The target was a TetR/AcrR family transcriptional regulator from Actinomycetes, with the sequence: MGKRDWLDAGLAVLAEDGARALTVERLCADLGLTKGSFYHHFRGMAGYQADLLDHFETEYTGRYITETERHDAPAADKLARLADLVLAAQDADNAVEIALRAWAMQDPQVYRVQQRVDRRRVEYLESLLGDIAADGSEIWPLARLLYLALVGAQQVVPPLPAAEIADLYALVLRLAIRKEN

The starting binder was a nanobody, numbered sequentially along its chain, with the sequence: EVQLVESGGGLVQPGGSLTLSCAASGFTSPPNYMAWYRQAPGKKRELVAGIFSSGLALYMDSVKGRFTISRDNAKNSVYLQMNSLRAEDTAVYYCATWVPDYDGSSIKPYSTDLWGQGTLVTVSS

In silico complex, binder last:
């Protein structure tokens, strides 16, 4: 068991039972490992939390951008690939997103990480829309609208299914490429 | 096993028309996004047009107004209607999509690109 296994277990705990369940005892129980093994990797729960948040950003933002950028492609193709990756996300991954955002309302460190993640995601969408939007003055609102559609889809109860999120994306993209006449 | 098979390429005069077809097989559900790429001799492969399962289409500037992409989700087929063809449209045309890669030990969002073998379009007088 490596450091990554502890971090993946932490994200699973957040998704299943929220931030209050995130304890050394729970992580050890879920992994079948000892507290000694935990402290071998982490400087207590504060150190663990810092690493967990970095892991979240890497796996839920960095990896998406890296995968999208893996091939040299026009911005339109990249946006479509990104949409595909987002729509392929499983319920467990969406549960992590939902739990992280709820935790951000309770913890200043988590809030700052969520704020950075939100900004990074919107900025990436702006960069893609910059090459396809018919009206450059609409890039910022359109990028925000795409991102808010995802966030809103995750937060309604129950969360929207992928097909409905795809319809929302299609509507926003239609606005982005719309021509007068 | 998933496969993409292009058809409809051929020799056509400038100003002429052609329809390319792409049949997708082996998919459990229709891919959300499918695209046509082309590769002219000595050039990099480039996106031509893409289409979402919703029917929303995106076009590169060089083909807007001349090409129309469409799809039939029930048949998992994508079509490229090419009108007002020009010499610079001469290329091998590829149908493409990507699917989430599936590894029994991984649940990460991950995709594998799928490409057809291509169909040649030659625009020559």
């Amino acid at each position: 068991m490596g450091k990554r296994d502890w971090l993946d277990a932490g994200l699973a705990v957040l998704a299943e039972d929220g931030a209050r369940a995130l304890t050394v005892e729970r992580l050890c129980a879920d992994l079948g490992l000892t507290k000694g093994s935990f402290y071998h990797h982490f400087r207590g729960m504060a150190g663990y939390q810092a690493d967990l948040l970095d892991h979240f950003e890497t796996e839920y933002t960095g990896r998406y951008i890296t995968e999208t950028e893996r091939h040299d492609a026009p911005a339109a193709d990249k946006l479509a690939r990104l949409a595909d990756l987002v729509l392929a996300a499983q319920d467990a991954d969406n549960a992590v997103e939902i739990a992280l955002r709820a935790w951000a309302m309770q913890d200043p460190q988590v809030y700052r990480v969520q704020q950075r993640v939100d900004r990074r995601r919107v900025e990436y969408l702006e960069s893609l829309l910059g090459d396809i939007a018919a009206d450059g003055s609409e890039i910022w609102p359109l990028a925000r609208l795409l991102y808010l559609a995802l966030v809103g889809a995750q937060q309604v109860v129950p969360p929207l299914p992928a097909a409905e999120i795809a319809d929302l994306y299609a509507l926003v993209l239609r606005l982005a490429i719309r021509k007068e006449n | 096993e998933v496969q993409l098979v292009e058809s409809g390429g051929g020799l056509v005069q400038p100003g002429g028309s052609l329809t390319l077809s792409c049949a997708a097989s082996g998919f459990t559900s229709p891919p959300n996004y499918m695209a046509w790429y082309r590769q002219a001799p000595g050039k990099k492969r480039e996106l031509v047009a893409g289409i979402f399962s919703s029917g929303l289409a995106l076009y590169m500037d060089s083909v807007k107004g001349r090409f129309t992409i469409s799809r039939d989700n029930a048949k998992n087929s994508v079509y490229l209607q090419m009108n007002s063809l020009r010499a610079e449209d001469t290329a091998v045309y590829y149908c493409a999509t990507w699917v989430p890669d599936y590894d029994g030990s991984s649940i990460k969002p991950y995709s594998t690109d799928l490409w057809g073998q291509g169909t040649l379009v030659t625009v020559s007088s």

All structures and changes in binding described here were predicted by computation, and none was confirmed by measurement.

In the first round, under histidine in place of Tyr33, predicted binding to the target was worse. The tyrosine, in CDR1, had rested against Ala80 of the target. The variant could not be placed on the target with confidence, so its contacts were unknown, but a smaller, more polar ring may have covered the alanine less well. The starting design remained the current lead.

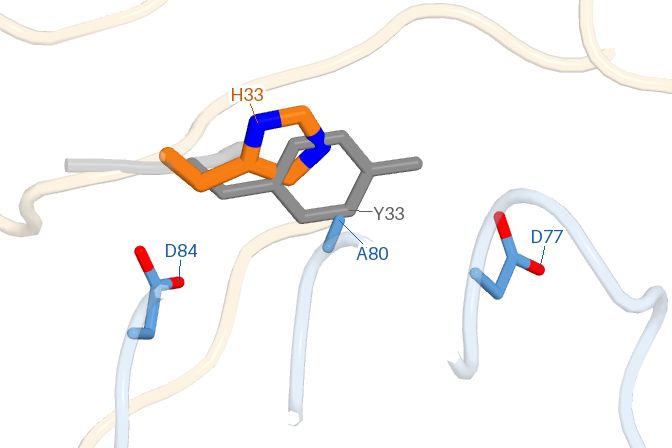
Histidine in place of Tyr33, with the old side chain in gray, the new one in orange, and target residues Asp77, Ala80 and Asp84 in blue. Throughout, dashed lines are the polar contacts of just the one model drawn; the description keeps to bonds found in a majority of the models.

According to the structural model, aspartate in place of Leu58 decreased binding in the second round. This CDR2 leucine had made a hydrophobic contact with the target's Ile177. No reliable complex emerged for the variant, which was set aside. A short, charged side chain would plausibly be a poor partner for isoleucine.

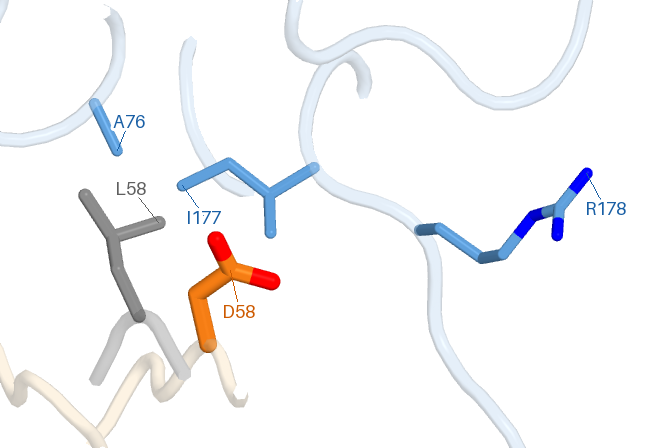
Aspartate in place of Leu58, beside target residues Ala76, Ile177 and Arg178.

When serine was put in place of Tyr110 in the third round, predicted affinity rose. Both side chains at this CDR3 position only grazed the target's Glu67 and Leu85. Next to it, however, Pro109 gained contact with target Arg63, and Ser111 a hydrogen bond to target Arg81. Removing a bulky, little-used ring may have let the loop settle. The variant became the current lead.

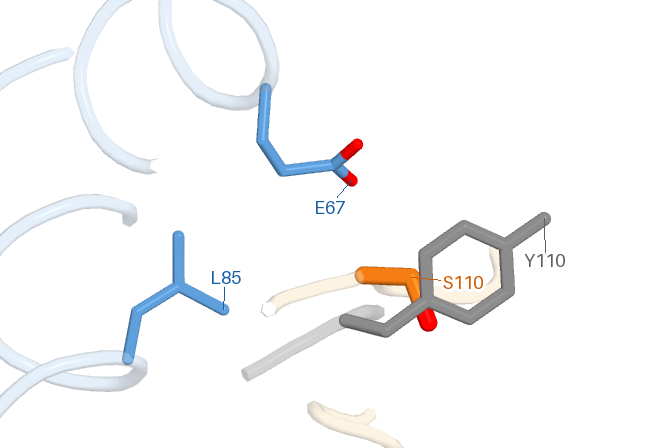
Serine in place of Tyr110, with target residues Glu67 and Leu85.

The fourth-round binder, bearing methionine in place of Tyr33, tyrosine in place of Ile107 and lysine in place of Ser110, was predicted to engage the target less tightly than the current lead. Met33 still touched target Ala80 but lacked the tyrosine's packing and hydrogen bond with target Asp77. In CDR3, Tyr107 lay against target Tyr60 as isoleucine had, and Lys110 stayed peripheral. The binder's Ser111 and Asp113 also lost hydrogen bonds to target Arg81 and His71, respectively. No one substitution could be blamed, and none was kept.

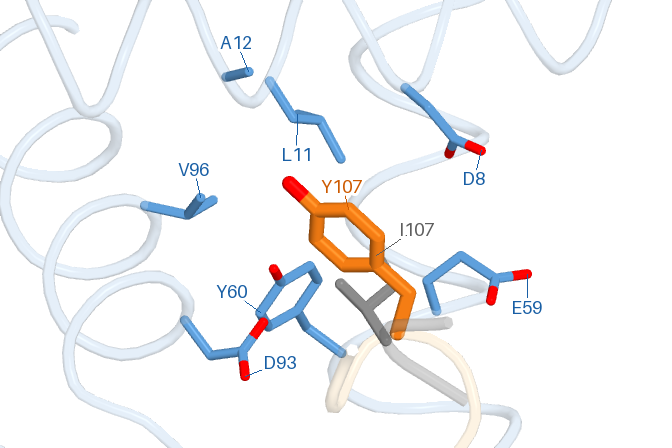
Tyrosine in place of Ile107, among target residues including Asp8, Glu59, Tyr60 and Asp93.

Under leucine in place of Ser111, in the fifth round, modelled binding was better. The serine hydroxyl had bonded to the target's Glu67 and Arg81. Leucine kept a backbone hydrogen bond to Glu67, though not the one to target Arg70, and lay against target Arg81 and Leu85. Leu85 and the aliphatic stem of the arginine probably offered a nonpolar surface worth covering. The binder's Trp98 also gained packing against target Asp84, and its Tyr102 reached target Ala88 and Gln90. Leu111 was carried forward.

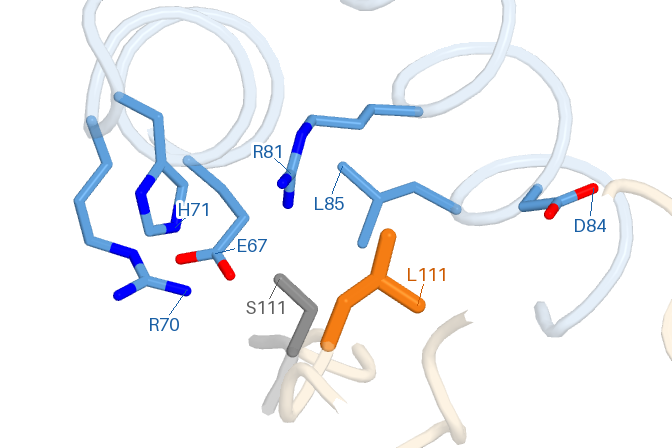
Leucine in place of Ser111, among target residues including Glu67, Arg70, Arg81 and Leu85.

In the sixth round, the model indicated that tyrosine in place of Phe52, threonine in place of Tyr102 and tryptophan in place of Leu111 together decreased binding. Tyr52, in CDR2, preserved the contacts with target Ala80 and Leu173. In CDR3, Thr102 gave up a hydrogen bond to the backbone of target Ala88 and contact with target Gln90. Trp111 spread onto target Thr68 and His71 but lost the backbone bond to target Glu67. The broader packing apparently did not offset these losses, and the current lead stood.

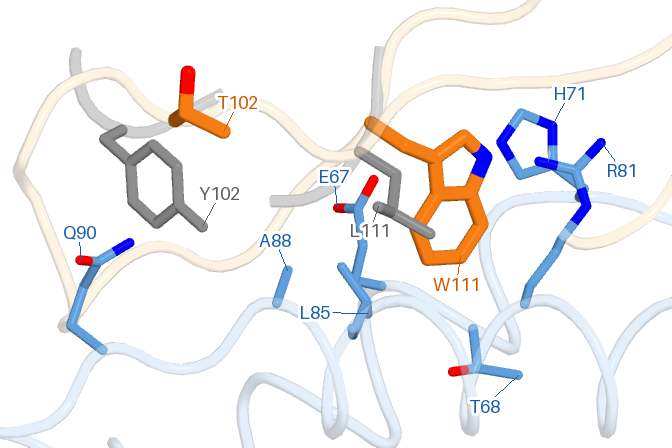
Tryptophan in place of Leu111 and threonine in place of Tyr102, with target residues including Glu67, Arg81, Ala88 and Gln90.

When the seventh round introduced threonine in place of Ser54, tryptophan in place of Pro109 and tyrosine in place of Leu111, predicted affinity fell sharply. Ser54, in CDR2, had only brushed target Ala170 and Arg174, whereas Pro109 had sat on target Ala88 and Leu111 on target Arg81 and Leu85. Two large rings so close together may have crowded CDR3, although there was no dependable structure to confirm this. The variant was dropped.

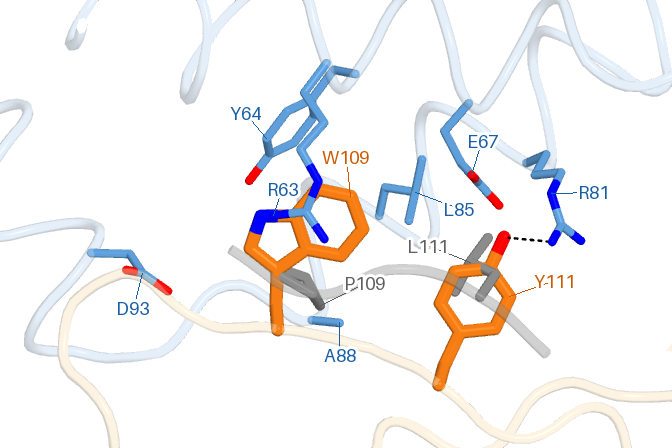
Tryptophan in place of Pro109 and tyrosine in place of Leu111, with target residues including Tyr64, Arg81, Leu85 and Ala88.

The eighth-round binder, bearing histidine in place of each of Asn32, Tyr33 and Tyr102, was predicted to engage the target far less tightly than the current lead. These residues had supplied, respectively, a hydrogen bond to target Asp84, packing against target Ala80 and a hydrogen bond to the backbone of target Ala88. Histidine can form hydrogen bonds, but its reach differs from that of asparagine or tyrosine. The variant's placement was too uncertain to show what had been lost, and it was not retained.

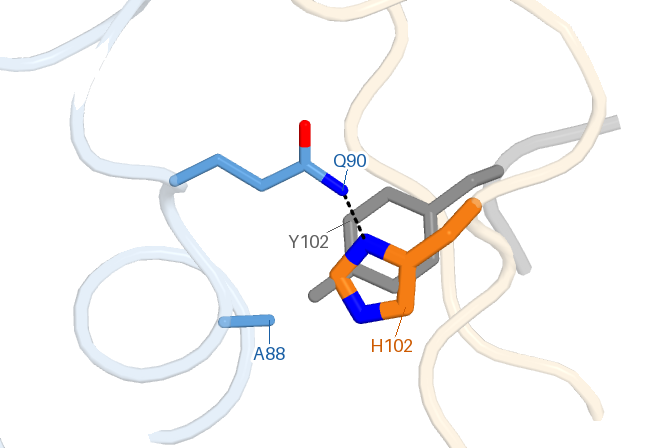
Histidine in place of Tyr102, beside target residues Ala88 and Gln90.

Under methionine in place of Ser54, asparagine in place of Ile107 and threonine in place of Ser110, computed binding in the ninth round was essentially unaffected. Met54 gained contact with target Ala170 and Thr110 with target Glu67, while Asn107 lost the isoleucine's packing against target Asp8 and Tyr60. The binder's Lys108 moved its salt bridge from target Glu59 to Asp93. Gains and losses may have cancelled, and the current lead was unchanged.

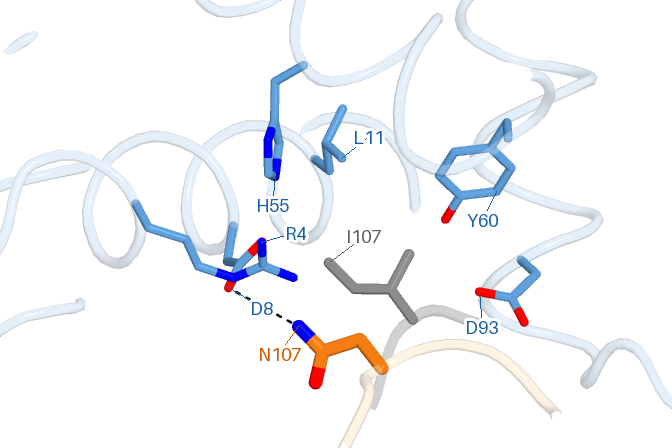
Asparagine in place of Ile107, among target residues including Asp8, Tyr60 and Asp93.

According to the model of the tenth round, isoleucine in place of Leu56, tyrosine in place of Pro109 and isoleucine in place of Leu111 decreased binding. Ile56, in CDR2, exchanged target Ile177 for Ala170, and Tyr109 met target Tyr64 and Leu85 instead of Ala88. Ile111 reproduced the leucine's contacts. The cost may have lain elsewhere, since the binder lost Asn32's packing against target Asp84, Met60's against target Pro74, and Tyr102's hydrogen bond. These substitutions were discarded.

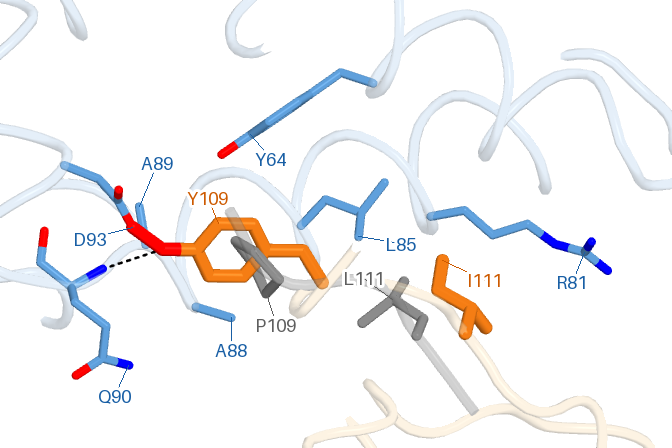
Tyrosine in place of Pro109 and isoleucine in place of Leu111, with target residues including Tyr64, Arg81, Leu85 and Ala88.

When the eleventh round put threonine in place of Asp101, histidine in place of Ser110 and asparagine in place of Asp113, all in CDR3, predicted affinity rose. Position 101 made no lasting contact in either form. His110 packed against target Glu67 and hydrogen-bonded to it. Asn113 traded a salt bridge with target Arg81 for a hydrogen bond and lost the bond to target His71. Along the loop, Tyr102 disengaged, but the backbones of Gly104 and Ser105 bonded to target Arg4, and Ser106 to target Glu59. His110 was a plausible contributor, though its effect was not isolated, and all three substitutions entered the current lead.

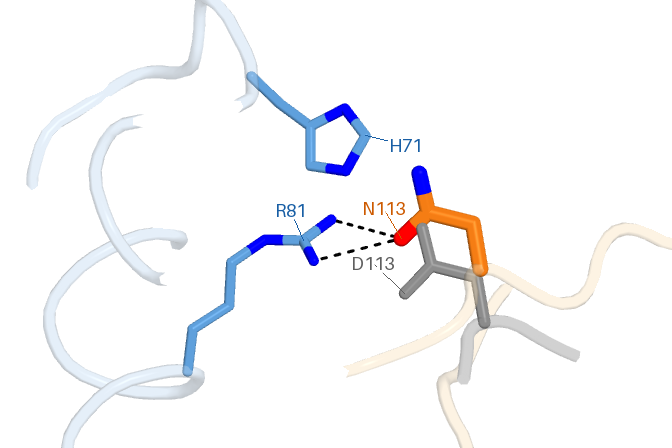
Asparagine in place of Asp113, with target residues His71 and Arg81.

The twelfth-round binder, bearing methionine in place of Ser106, was modelled as engaging the target less tightly than the current lead. This CDR3 serine had hydrogen-bonded to target Glu59 and Arg63, whereas methionine, lacking a hydroxyl, merely skimmed Arg63. The binder's Gly104 and Lys108 lost contacts too, suggesting that the small polar residue had helped position the loop. Serine was retained.

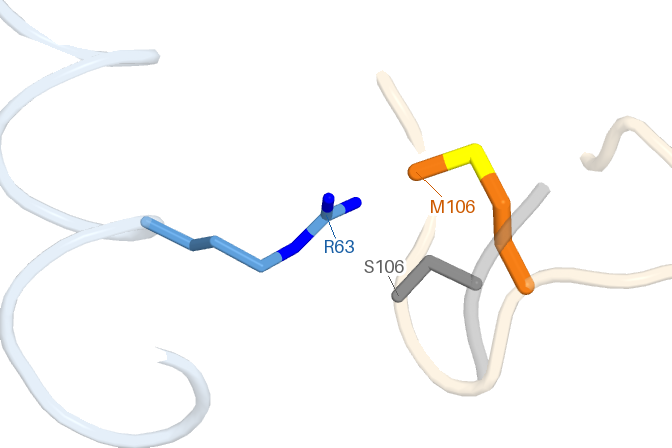
Methionine in place of Ser106 near target Arg63, with the old binder laid onto the new pose.

Under valine in place of Pro100, serine in place of His110 and aspartate in place of Asn113, predicted binding in the thirteenth round was about the same. Val100, in CDR3, reached target Ala88, where proline had made no stable contact. Asp113 recovered its hydrogen bond to target His71 and salt bridge with target Arg81, but Ser110 surrendered the histidine's hold on target Glu67. These effects may have balanced, and the current lead stayed.

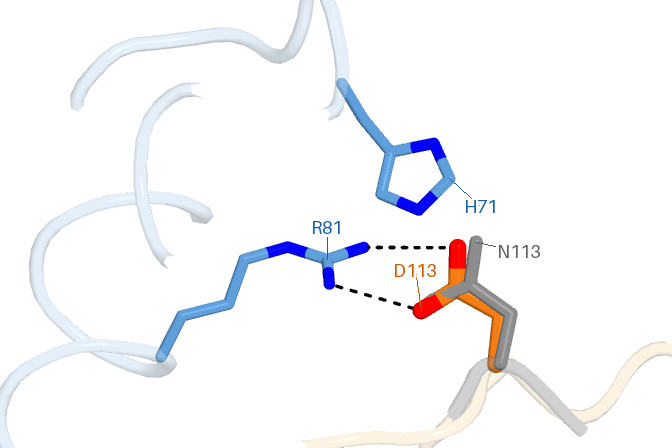
Aspartate in place of Asn113, with target residues His71 and Arg81.

The structural model indicated that arginine in place of Ser106 decreased binding in the fourteenth round. The long side chain lay against target Ala12 and Ala92 rather than bonding to target Glu59 and Arg63. The loop's backbone bonds to target Arg4 disappeared, and the binder's Lys108 came near that like-charged residue, although Tyr102 regained its contacts. As with methionine, a long side chain seemed unable to do the serine's work, and it was not adopted.

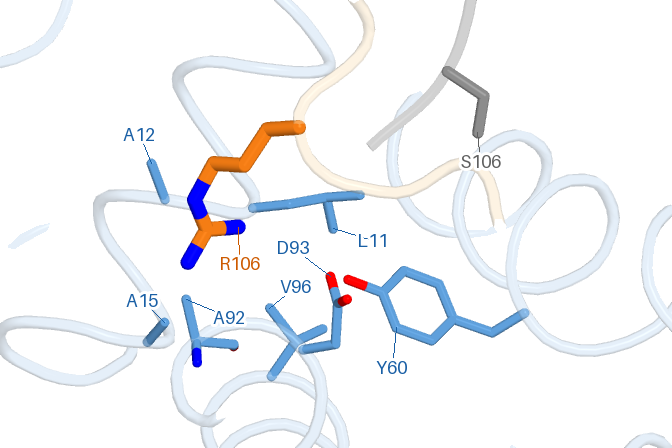
Arginine in place of Ser106 among target residues including Ala12, Tyr60 and Ala92, with the old binder laid onto the new pose.

When the fifteenth round introduced valine in place of Pro100, aspartate in place of Thr101 and aspartate in place of Asn113, computed affinity rose. Val100 only grazed target Asp84 and Ala88, and Asp101 had no steady partner, but Asp113 again paired with target His71 and Arg81. The binder's Lys108 gained a hydrogen bond to target Tyr60 and its Pro109 settled onto target Tyr64 and Leu85, while residues 104 to 106 lost hydrogen bonds. Unlike the thirteenth-round variant, this one combined the salt bridge with His110, which may explain the difference, although position 101 also differed. It became the current lead.

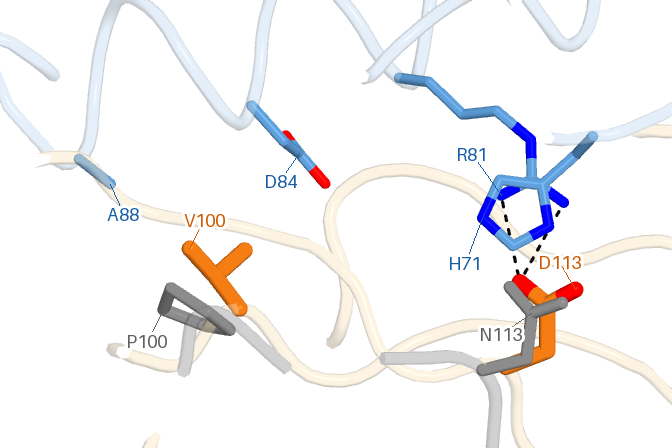
Aspartate in place of Asn113 and valine in place of Pro100, with target residues His71, Arg81, Asp84 and Ala88.

The sixteenth-round binder, bearing glutamine in place of Asp113, was predicted to engage the target far less tightly than the current lead. The substitution removed the carboxylate that had bound target His71 and Arg81, and no trustworthy complex was obtained. Because neutral asparagine had been tolerated in an earlier lead, glutamine's extra length may have mattered alongside the lost charge. Aspartate was kept.

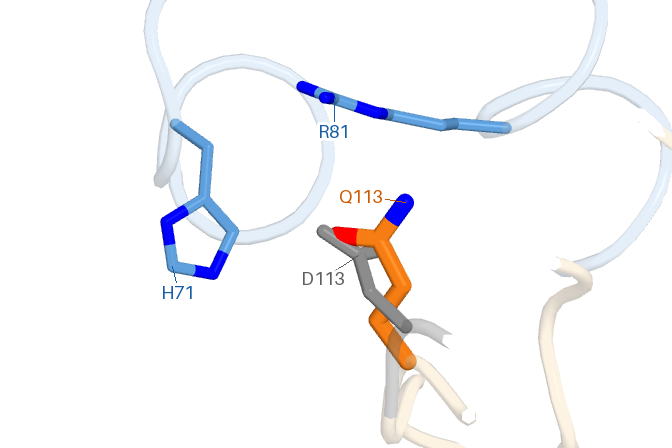
Glutamine in place of Asp113, with target residues His71 and Arg81.

Under phenylalanine in place of Leu111, in the seventeenth round, modelled binding was far worse. The ring still contacted target Arg81 and Leu85 and added packing against target Glu67, but the backbone bond to target Arg70 was lost. The binder's Lys108 also left target Glu59 and Tyr60 and approached the positively charged target Arg4. The rigid ring may have displaced the loop, though the local contacts hardly explained so large a decline. Leucine remained.

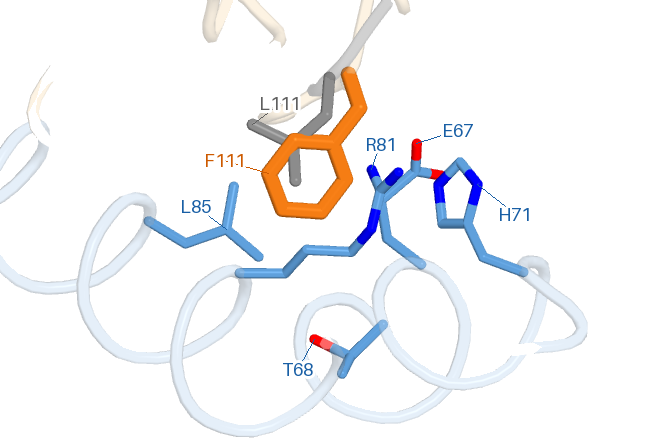
Phenylalanine in place of Leu111, with target residues Glu67, Thr68, His71, Arg81 and Leu85.

According to the structural model, threonine in place of Asp113 greatly decreased binding in the eighteenth round. The variant could not be positioned reliably and was rejected. Threonine is uncharged and branches near the backbone, so it probably could not reproduce the aspartate's link between target His71 and Arg81.

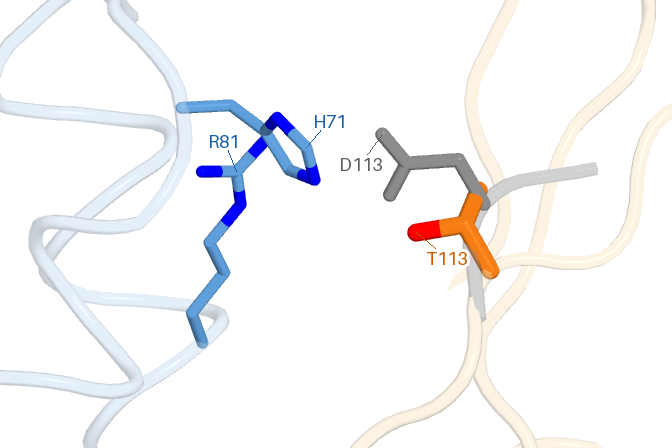
Threonine in place of Asp113, with target residues His71 and Arg81.

The best design overall came from the fifteenth round, and its sequence was: EVQLVESGGGLVQPGGSLTLSCAASGFTSPPNYMAWYRQAPGKKRELVAGIFSSGLALYMDSVKGRFTISRDNAKNSVYLQMNSLRAEDTAVYYCATWVVDYDGSSIKPHLTDLWGQGTLVTVSS

It differed from the start by valine in place of Pro100, histidine in place of Tyr110 and leucine in place of Ser111. Its predicted binding was far better than that of the starting design, and its interface was modelled with confidence.

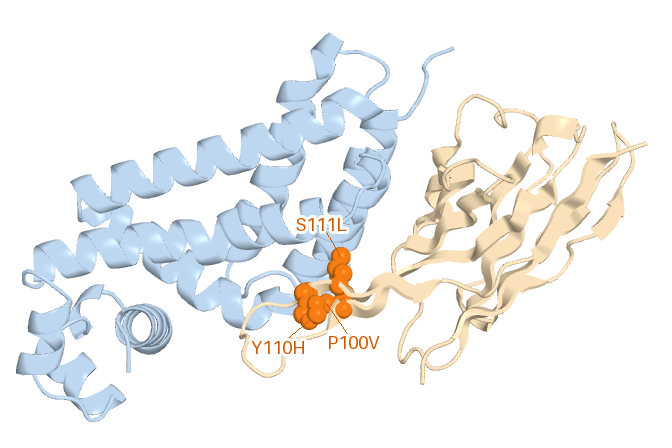
The whole final complex, with the target in pale blue, the binder in pale orange and the side chains that differ from the start as orange spheres.

Taken together, the predictions favored a binder whose CDR3 fitted closely against the target's helices. They preferred leucine at position 111, over target Arg81 and Leu85, and aspartate at 113, paired with target His71 and Arg81, although asparagine served there in one combination. Histidine at 110, against target Glu67, and valine at 100 belonged to the best design, but neither was tested alone. Serine at 106 was preferred to longer side chains, while Lys108 and Pro109 covered the target's surface around Tyr60, Tyr64 and Ala88.

The rest of the modelled interface called for hydrogen-bond donors facing the target's acids: binder Asn32 and Trp98 at Asp84, and binder Tyr33 and Tyr37 at Asp77. It also used hydrophobic side chains, with binder Leu47 on target Pro74, and binder Phe52, Leu56 and Leu58 across target Ala80, Leu173 and Ile177. The predictions disfavored aromatic rings at binder position 111, glutamine or threonine at 113, methionine or arginine at 106, aspartate at 58 and histidine at 33. Added bulk was generally unrewarded when it came at the expense of existing hydrogen bonds.